# Changing a nanobody against a Zobellviridae coil-containing protein

The nanobody covered a largely helical surface of its target, a coil-containing protein from unclassified Zobellviridae. Leucines, a valine and a tryptophan formed a hydrophobic patch there, accompanied by lysines, asparagines and the target's N-terminal loop.

Target sequence: MKTNLPTSKRQLKKLHAKWTSGELTVVLNRHTAAGNDKGVANTEKLIALAVEYEGVLTADAAHKAELDASRPEREKKANAAMTKRMGVSKEKFLAAKAK

Starting nanobody: QVQLVESGGGSVQAGGSLRLSCAASGNTDSIDAMGWFRQAPGKEREGVAALDDFLDLTYYADSVKGRFTVSLDNAKNTVYLQMNSLKPEDTALYYCAAADSPLSPSEYLSGDYDYWGQGTQVTVSA

Computed backbone of the complex, before any changes:
Amino acid sequence: MKTNLPTSKRQLKKLHAKWTSGELTVVLNRHTAAGNDKGVANTEKLIALAVEYEGVLTADAAHKAELDASRPEREKKANAAMTKRMGVSKEKFLAAKAK
Amino acid sequence: QVQLVESGGGSVQAGGSLRLSCAASGNTDSIDAMGWFRQAPGKEREGVAALDDFLDLTYYADSVKGRFTVSLDNAKNTVYLQMNSLKPEDTALYYCAAADSPLSPSEYLSGDYDYWGQGTQVTVSA
């Protein structure tokens, strides 16, 4: 049986679905109290990866929230730019492109 | 892609001991956990003992705690089940199982494993 230390975002996602950094910390504390050096070392490795992955999740959520908040203005700007560029109403421009 | 071969089953009187072995071969680097399960006639298969070598965790069914010990020999890719103080209620077909993906604490004894052996019979006489 071999160590299955995750090395990709996909593997980290699979691990995190089963073990959060908080849940791994409970295991770390148990191993520390028992003097289990192997358990401590290996659990610390997974905690570090879980914390890093959780940081990615937070950053992705913040980026999505920023994109969602800016979407109405981006759509308004794109529509206005289309109308101005062609000198036509939005309706006429879109009908011409539909061909 | 993982093959599991159990051995060590047999007949023993109540109070006796047996040691089961499960030799893993093939893509053993992918194994995250191994477990022992058992099924008596007319009953559902139940988890008996499991281990996660990387996290150094072991799990036992309440009915076998203090009597059974699961262990691993990494050099041989072999998991053992030491069964002491055997009871007639332990009579069952015992299976070795392996998972190639992570398991949460509640899943080690649930039986949702990827690879299964053929089983070895344990019979405990009163």
């Amino acid at each position: 049986m071999k160590t299955n230390l995750p090395t990709s975002k996909r593997q980290l996602k699979k691990l995190h679905a089963k073990w959060t950094s908080g849940e791994l910390t409970v295991v770390l504390n148990r191993h520390t109290a028992a003097g289990n050096d192997k358990g401590v070392a290996n659990t610390e490795k997974l905690i570090a990866l879980a914390v890093e992955y959780e940081g990615v999740l937070t950053a992705d959520a913040a980026h999505k929230a920023e994109l969602d908040a800016s979407r109405p203005e981006r759509e308004k700007k794109a529509n206005a730019a289309m109308t101005k560029r062609m000198g036509v109403s939005k309706e006429k421009f879109l009908a011409a492109k539909a061909k | 892609q993982v093959q599991l071969v159990e051995s060590g089953g047999g007949s023993v009187q109540a109070g006796g001991s047996l040691r089961l072995s499960c030799a893993a071969s093939g893509n053993t680097d992918s194994i995250d956990a191994m477990g022992w399960f058992r099924q008596a006639p007319g009953k559902e298969r139940e988890g008996v003992a499991a281990l996660d070598d990387f996290l150094d965790l072991t799990y036992y069914a309440d009915s076998v705690k203090g009597r059974f010990t699961v262990s691993l020999d990494n050099a041989k890719n072999t998991v053992y089940l030491q069964m002491n103080s055997l009871k007639p209620e332990d009579t069952a077909l015992y299976y070795c199982a392996a998972a190639d993906s992570p398991l949460s604490p509640s899943e080690y004894l649930s039986g949702d494993y990827d690879y299964w052996g053929q089983g070895t019979q344990v019979t405990v006489s009163a």

All structures were modeled, and the effects on binding are estimates that no experiment has tested. Residues are numbered sequentially along each chain, not by an antibody scheme.

At the start, CDR1 lay against target M1. In CDR2, F54, L55 and L57 covered the hydrophobic patch, while CDR3 met target L15, K18 and W19. Each variant was made from, and compared with, the working design, meaning the best one so far.

## L55→D

L55→D in CDR2 was predicted to diminish binding sharply. Leucine had nestled among target W19, L24, T43 and L46, with its backbone hydrogen-bonded to target H31. The variant could not be placed reliably on the target, probably because burying a carboxylate among largely nonpolar groups is costly.

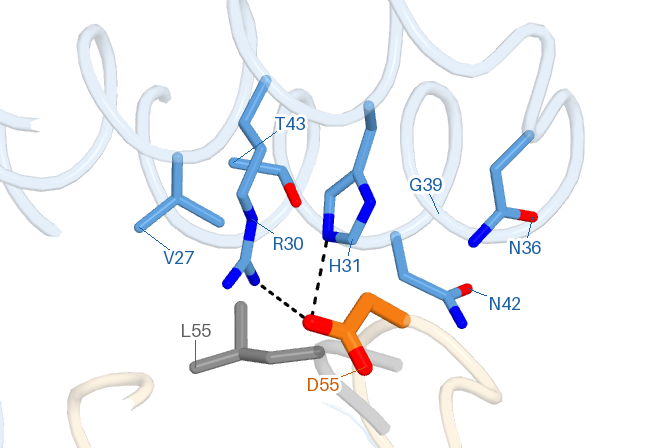
L55→D, with the old side chain gray, the new one orange, and target residues including V27, H31 and T43 blue. Here and below, any dashes link polar atoms that lie close in one sampled model; only those that persist from model to model count as bonds in the text.

## D32→E, L103→G and E107→W

Combining D32→E in CDR1 with L103→G and E107→W in CDR3 greatly reduced predicted binding. D32 had only grazed target M1, but the L103 backbone had bonded to target W19, and E107 had formed a salt bridge with target K18. No dependable complex emerged. Losing the charge pair or loosening the loop with glycine could have contributed.

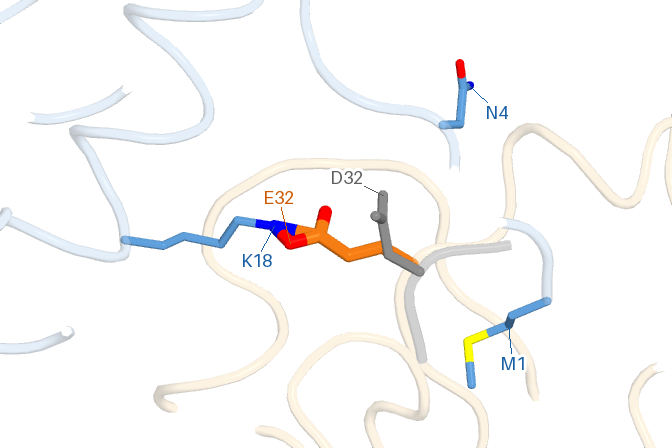
D32→E, with target M1, N4 and K18.

## Y59→Q

The CDR2 change Y59→Q was predicted to be about neutral and was not kept. Tyrosine had brushed target W19, and glutamine made no lasting contact, suggesting that the ring contributed little.

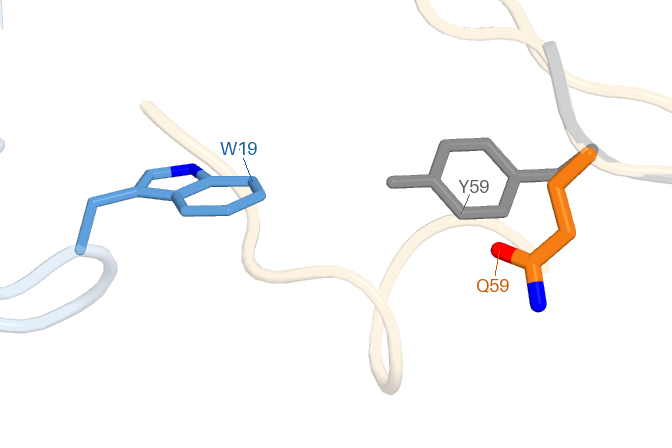
Y59→Q, with target W19.

## S30→R, D56→E and L103→Y

Together, S30→R, D56→E and L103→Y were computed to be highly unfavorable. S30 had lacked a stable partner, whereas D56 had hydrogen-bonded to target N36, and the L103 backbone to target W19. Glutamate's extra length might spoil the bond to N36, but the variant's position was too uncertain to show a cause.

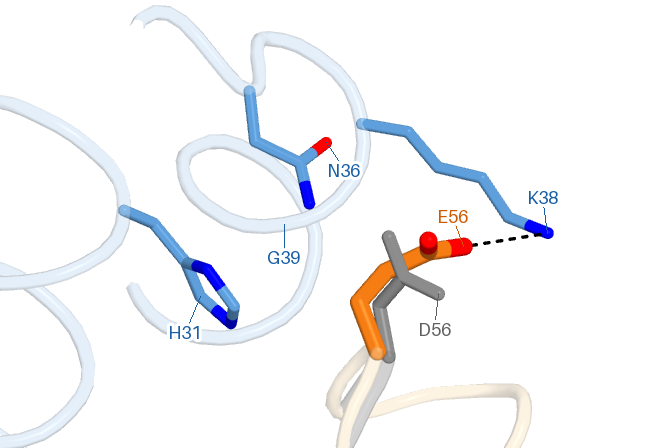
D56→E, with target H31, N36 and K38.

## I31→V

Predicted binding was essentially unchanged by I31→V in CDR1, so isoleucine stayed. The smaller valine still rested on target M1 and added a backbone hydrogen bond with target K2, without evident net benefit.

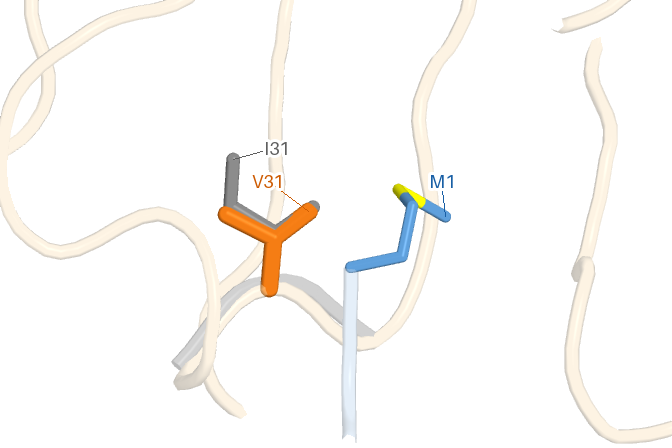
I31→V, with target M1.

## A33→G, Y59→I and P102→Q

The variant carrying A33→G, Y59→I and P102→Q was predicted to bind more weakly. Positions 33 and 59 lost only marginal contacts. In CDR3, proline had touched target L15 and K18, while glutamine touched K18 and W19. Nanobody Y108 also reached W19, but nanobody E107 stopped resting against K18. Losing nonpolar contact with L15 may have mattered, although no change was isolated.

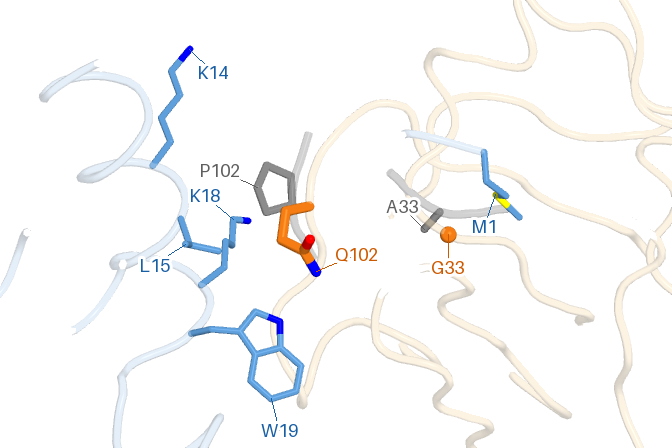
P102→Q and A33→G, with target M1, L15, K18 and W19.

## D29→E, D56→N and Y59→A

Predicted binding fell steeply with D29→E, D56→N and Y59→A. D29 had skimmed target K2 and T3, and Y59 had been similarly peripheral, leaving the bond from D56 to target N36 as the clearest interaction at stake. Asparagine can hydrogen-bond but lacks aspartate's charge. Without a trustworthy bound structure, its role remained uncertain.

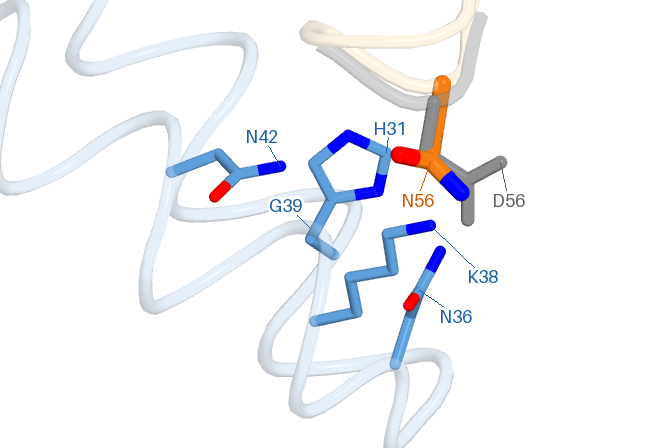
D56→N, with target H31, N36 and K38.

## D29→E, D56→I and Y59→L

The set D29→E, D56→I and Y59→L was predicted to be strongly deleterious, and gave no well-defined complex. Isoleucine's side chain cannot hydrogen-bond to target N36. Every variant replacing D56 fared badly, which suggests a need for aspartate, though each carried other changes too.

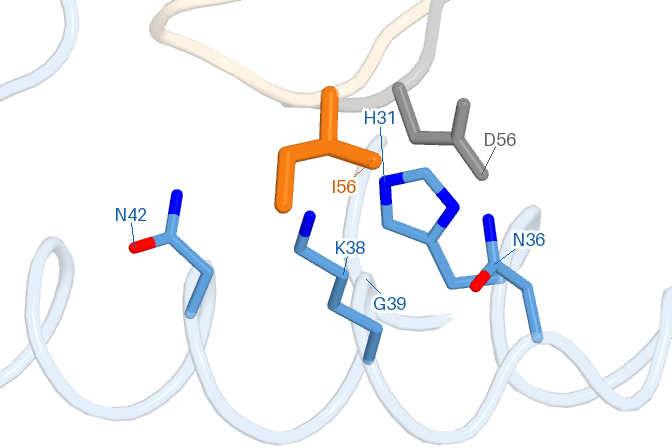
D56→I, with target N36, K38 and N42.

## D29→Y

D29→Y left predicted binding about the same and was not adopted. Aspartate's glancing contacts with target K2 and T3 gave way to equally faint ones with M1 and K2. The aromatic ring apparently found little surface to cover.

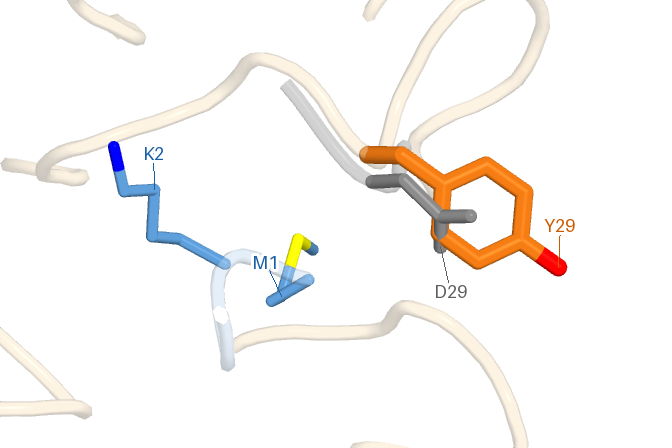
D29→Y, with target M1 and K2.

## S30→G, D53→Y and Y59→F

Predicted binding improved with S30→G, D53→Y and Y59→F, and all three entered the working design. Unlike serine, G30 formed a backbone-to-backbone hydrogen bond with target K2, perhaps because glycine permits more backbone shapes. Y53 gave up aspartate's contact with target M1 and salt bridge with target K38, instead lying against that lysine and keeping the backbone bond to it. F59 had no persistent contact, while nanobody F54 gained one with target K45. This variant alone could not apportion the benefit.

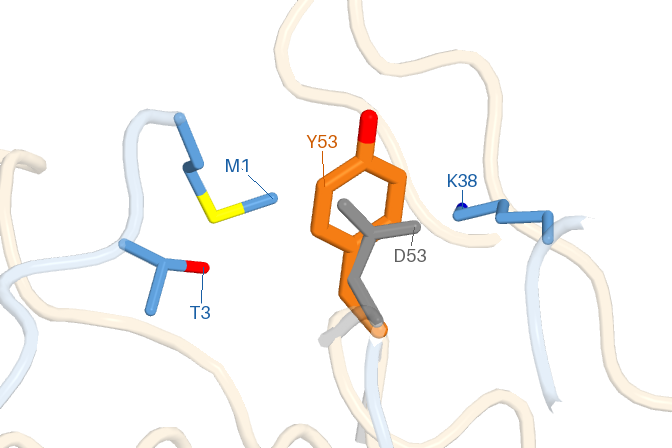
D53→Y, with target M1, T3 and K38.

## G30→S, F54→Q and L103→R

G30→S, F54→Q and L103→R were jointly predicted to diminish binding greatly. Serine lost the backbone bond with target K2. F54 had spanned target T3, L5, N42, K45 and L46. Glutamine kept the backbone bond to N42 but otherwise met only target K2 and the N4 backbone. R103 preserved the backbone bond to target W19.

Nanobody L55 also lost target T43, and new contacts elsewhere, including a salt bridge from nanobody D32 to target K2, did not compensate. Removing the ring from the hydrophobic patch was a plausible contributor.

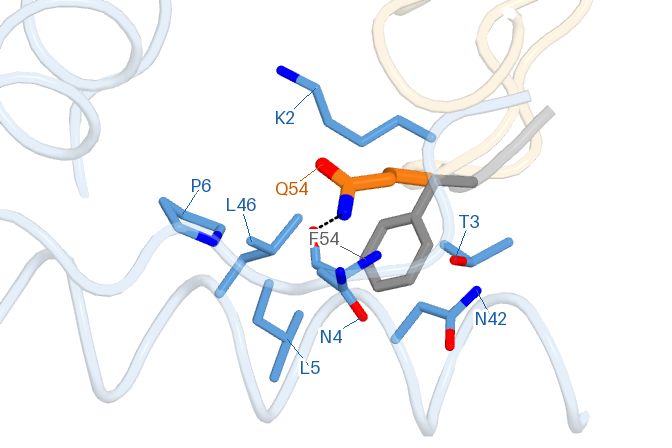
F54→Q, with target K2, N4, L5, N42 and L46.

## P102→W

P102→W in CDR3 was predicted to boost binding and was carried forward. Tryptophan retained proline's contacts with target L15 and K18 and extended to target P6 and L46. Its broad ring probably covered more nonpolar surface beside nanobody F54 and L55, which also touched L46. The polar glutamine tried here earlier had instead lost L15.

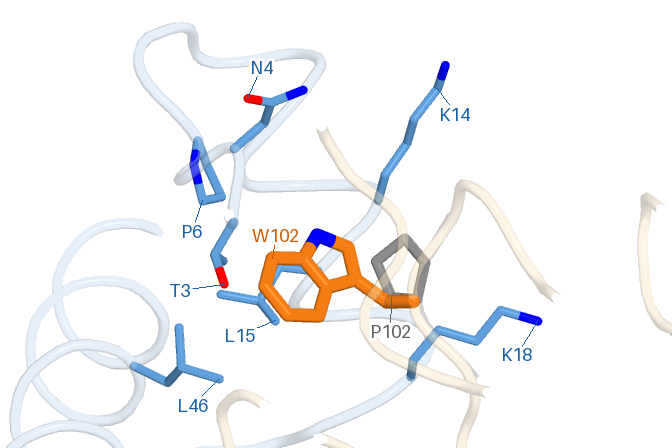
P102→W, with target P6, L15, K18 and L46.

## L55→E

With L55→E, the nanobody was predicted to bind far more weakly. Leucine had fitted against target W19, L24, T43 and L46, and glutamate yielded no reliable arrangement. Like the shorter aspartate, it presumably brought charge to a site that suited a hydrocarbon.

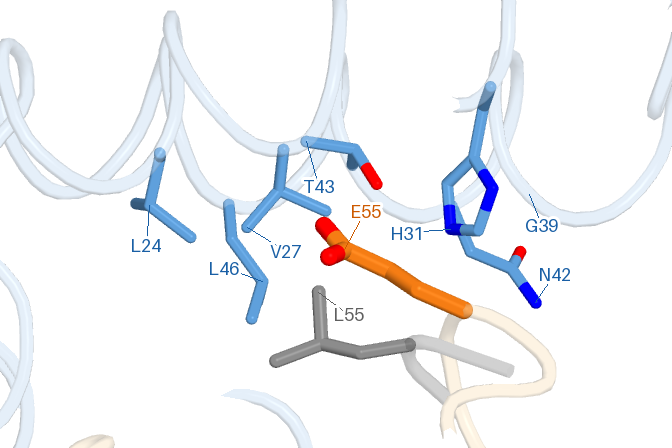
L55→E laid onto the earlier design's pose, with target L24, T43 and L46.

## Y53→P

Y53→P was computed to be unfavorable. Proline touched target M1 but lost both the packing and the backbone bond with target K38. Nanobody D29 and G30 also lost their interactions with target K2, as did F54 with target K45. Proline's constrained backbone may have reshaped CDR2 and disturbed neighboring CDR1.

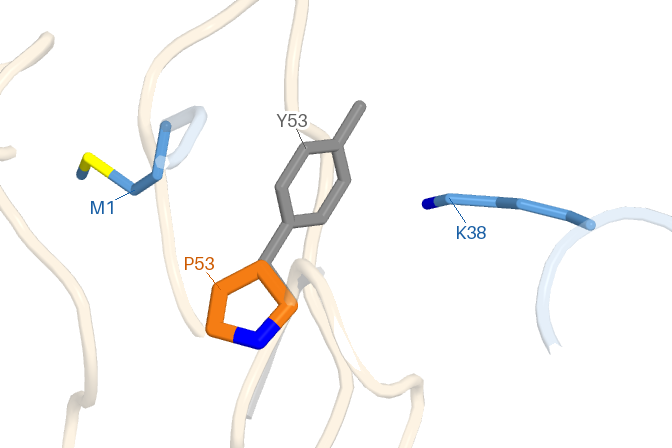
Y53→P, with target M1 and K38.

## F54→I, L57→Y and L103→I

A large drop in predicted binding followed F54→I, L57→Y and L103→I. The model settled on no convincing complex, so the new contacts were unknown. Isoleucine may have lacked the reach of F54, or tyrosine may have crowded the space where L57 had met target W19 and V27. L103 had bonded through its backbone, though its replacement could also have mattered.

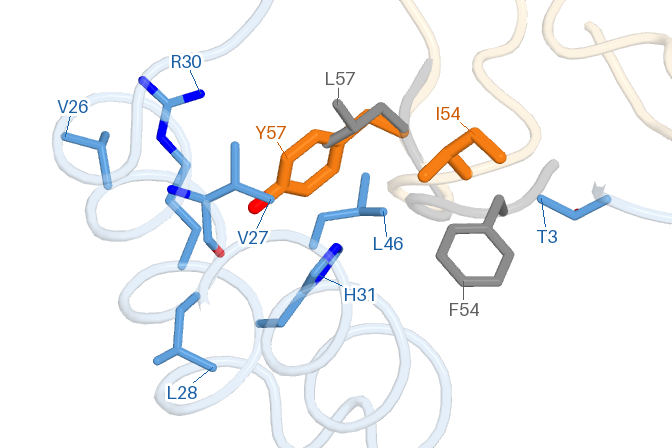
F54→I and L57→Y laid onto the earlier design's pose, with target T3, V27, H31 and L46.

## Y53→D

The reversion Y53→D was predicted to be roughly neutral, and tyrosine remained. Aspartate traded packing against target K38 for a salt bridge and kept the backbone bond, while nanobody N74 stopped packing against target M1. Either way of engaging lysine seemed adequate, so the earlier gain may have owed more to G30 or F59, of which only G30 made a steady contact.

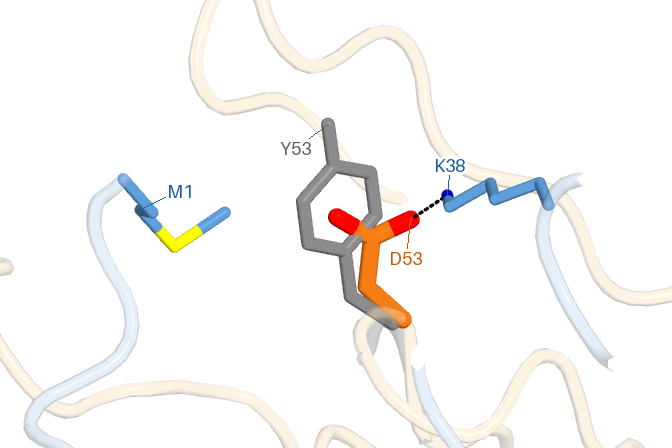
Y53→D, with target M1 and K38.

## G30→Q, I31→D and L103→Q

Predicted binding was reduced by G30→Q, I31→D and L103→Q. Q30 lost the backbone bond with target K2, D31 set a charge against the nonpolar side chain of target M1, and Q103 kept the backbone bond to target W19. Nanobody Y53 and Y108 gained contacts, while T28 and F54 parted from target M1 and K45, respectively. A poorer CDR1 fit was one possible explanation.

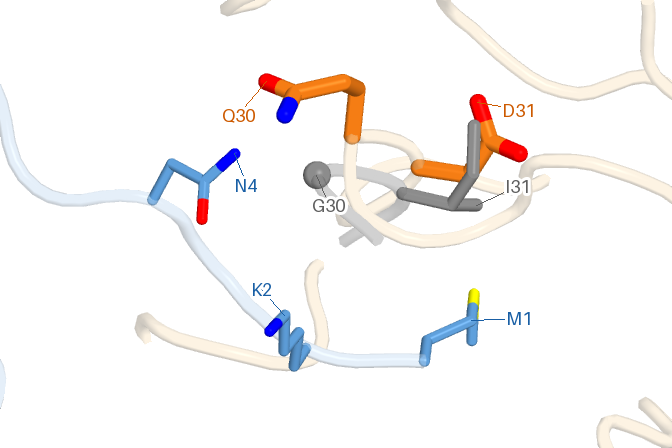
I31→D and G30→Q, with target M1, K2 and N4.

## The resulting design

The best design overall carried S30→G, D53→Y, Y59→F and P102→W. Its interface was modeled with confidence, and it was predicted to bind more tightly than the starting nanobody.

Final sequence: QVQLVESGGGSVQAGGSLRLSCAASGNTDGIDAMGWFRQAPGKEREGVAALDYFLDLTFYADSVKGRFTVSLDNAKNTVYLQMNSLKPEDTALYYCAAADSWLSPSEYLSGDYDYWGQGTQVTVSA

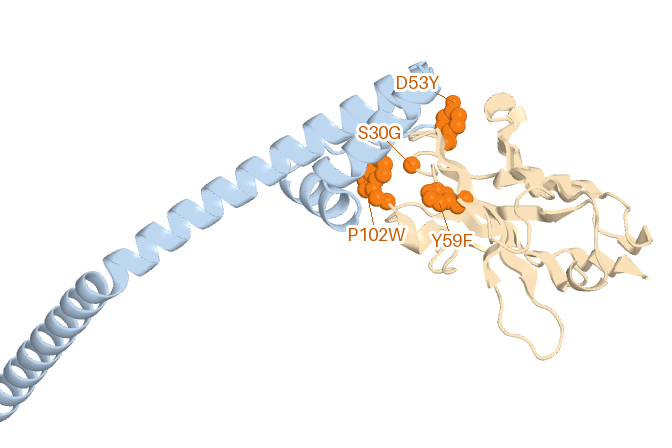
The whole final complex, with the target pale blue, the nanobody pale orange and side chains that differ from the start as orange spheres.

## What this target wants from a binder

The predictions favored hydrophobic coverage of the target's central patch: an aromatic ring at nanobody position 54, leucines at 55 and 57, and tryptophan at 102. Single changes supported L55 and W102, while the case for F54 and L57 rested on contacts and combined changes.

Around that center, the favored designs paired nanobody D56 with target N36, E107 with target K18, and the backbones of G30 and L103 with target K2 and W19, though none was tested alone. Position 53 accepted tyrosine or aspartate against target K38, and position 31 accepted isoleucine or valine against target M1. Peripheral positions 29 and 59 tolerated the single changes tried.

The predictions argued most directly against acidic residues at 55 and proline at 53. More tentatively, they discouraged replacing D56, removing the ring at 54, or giving up glycine at 30.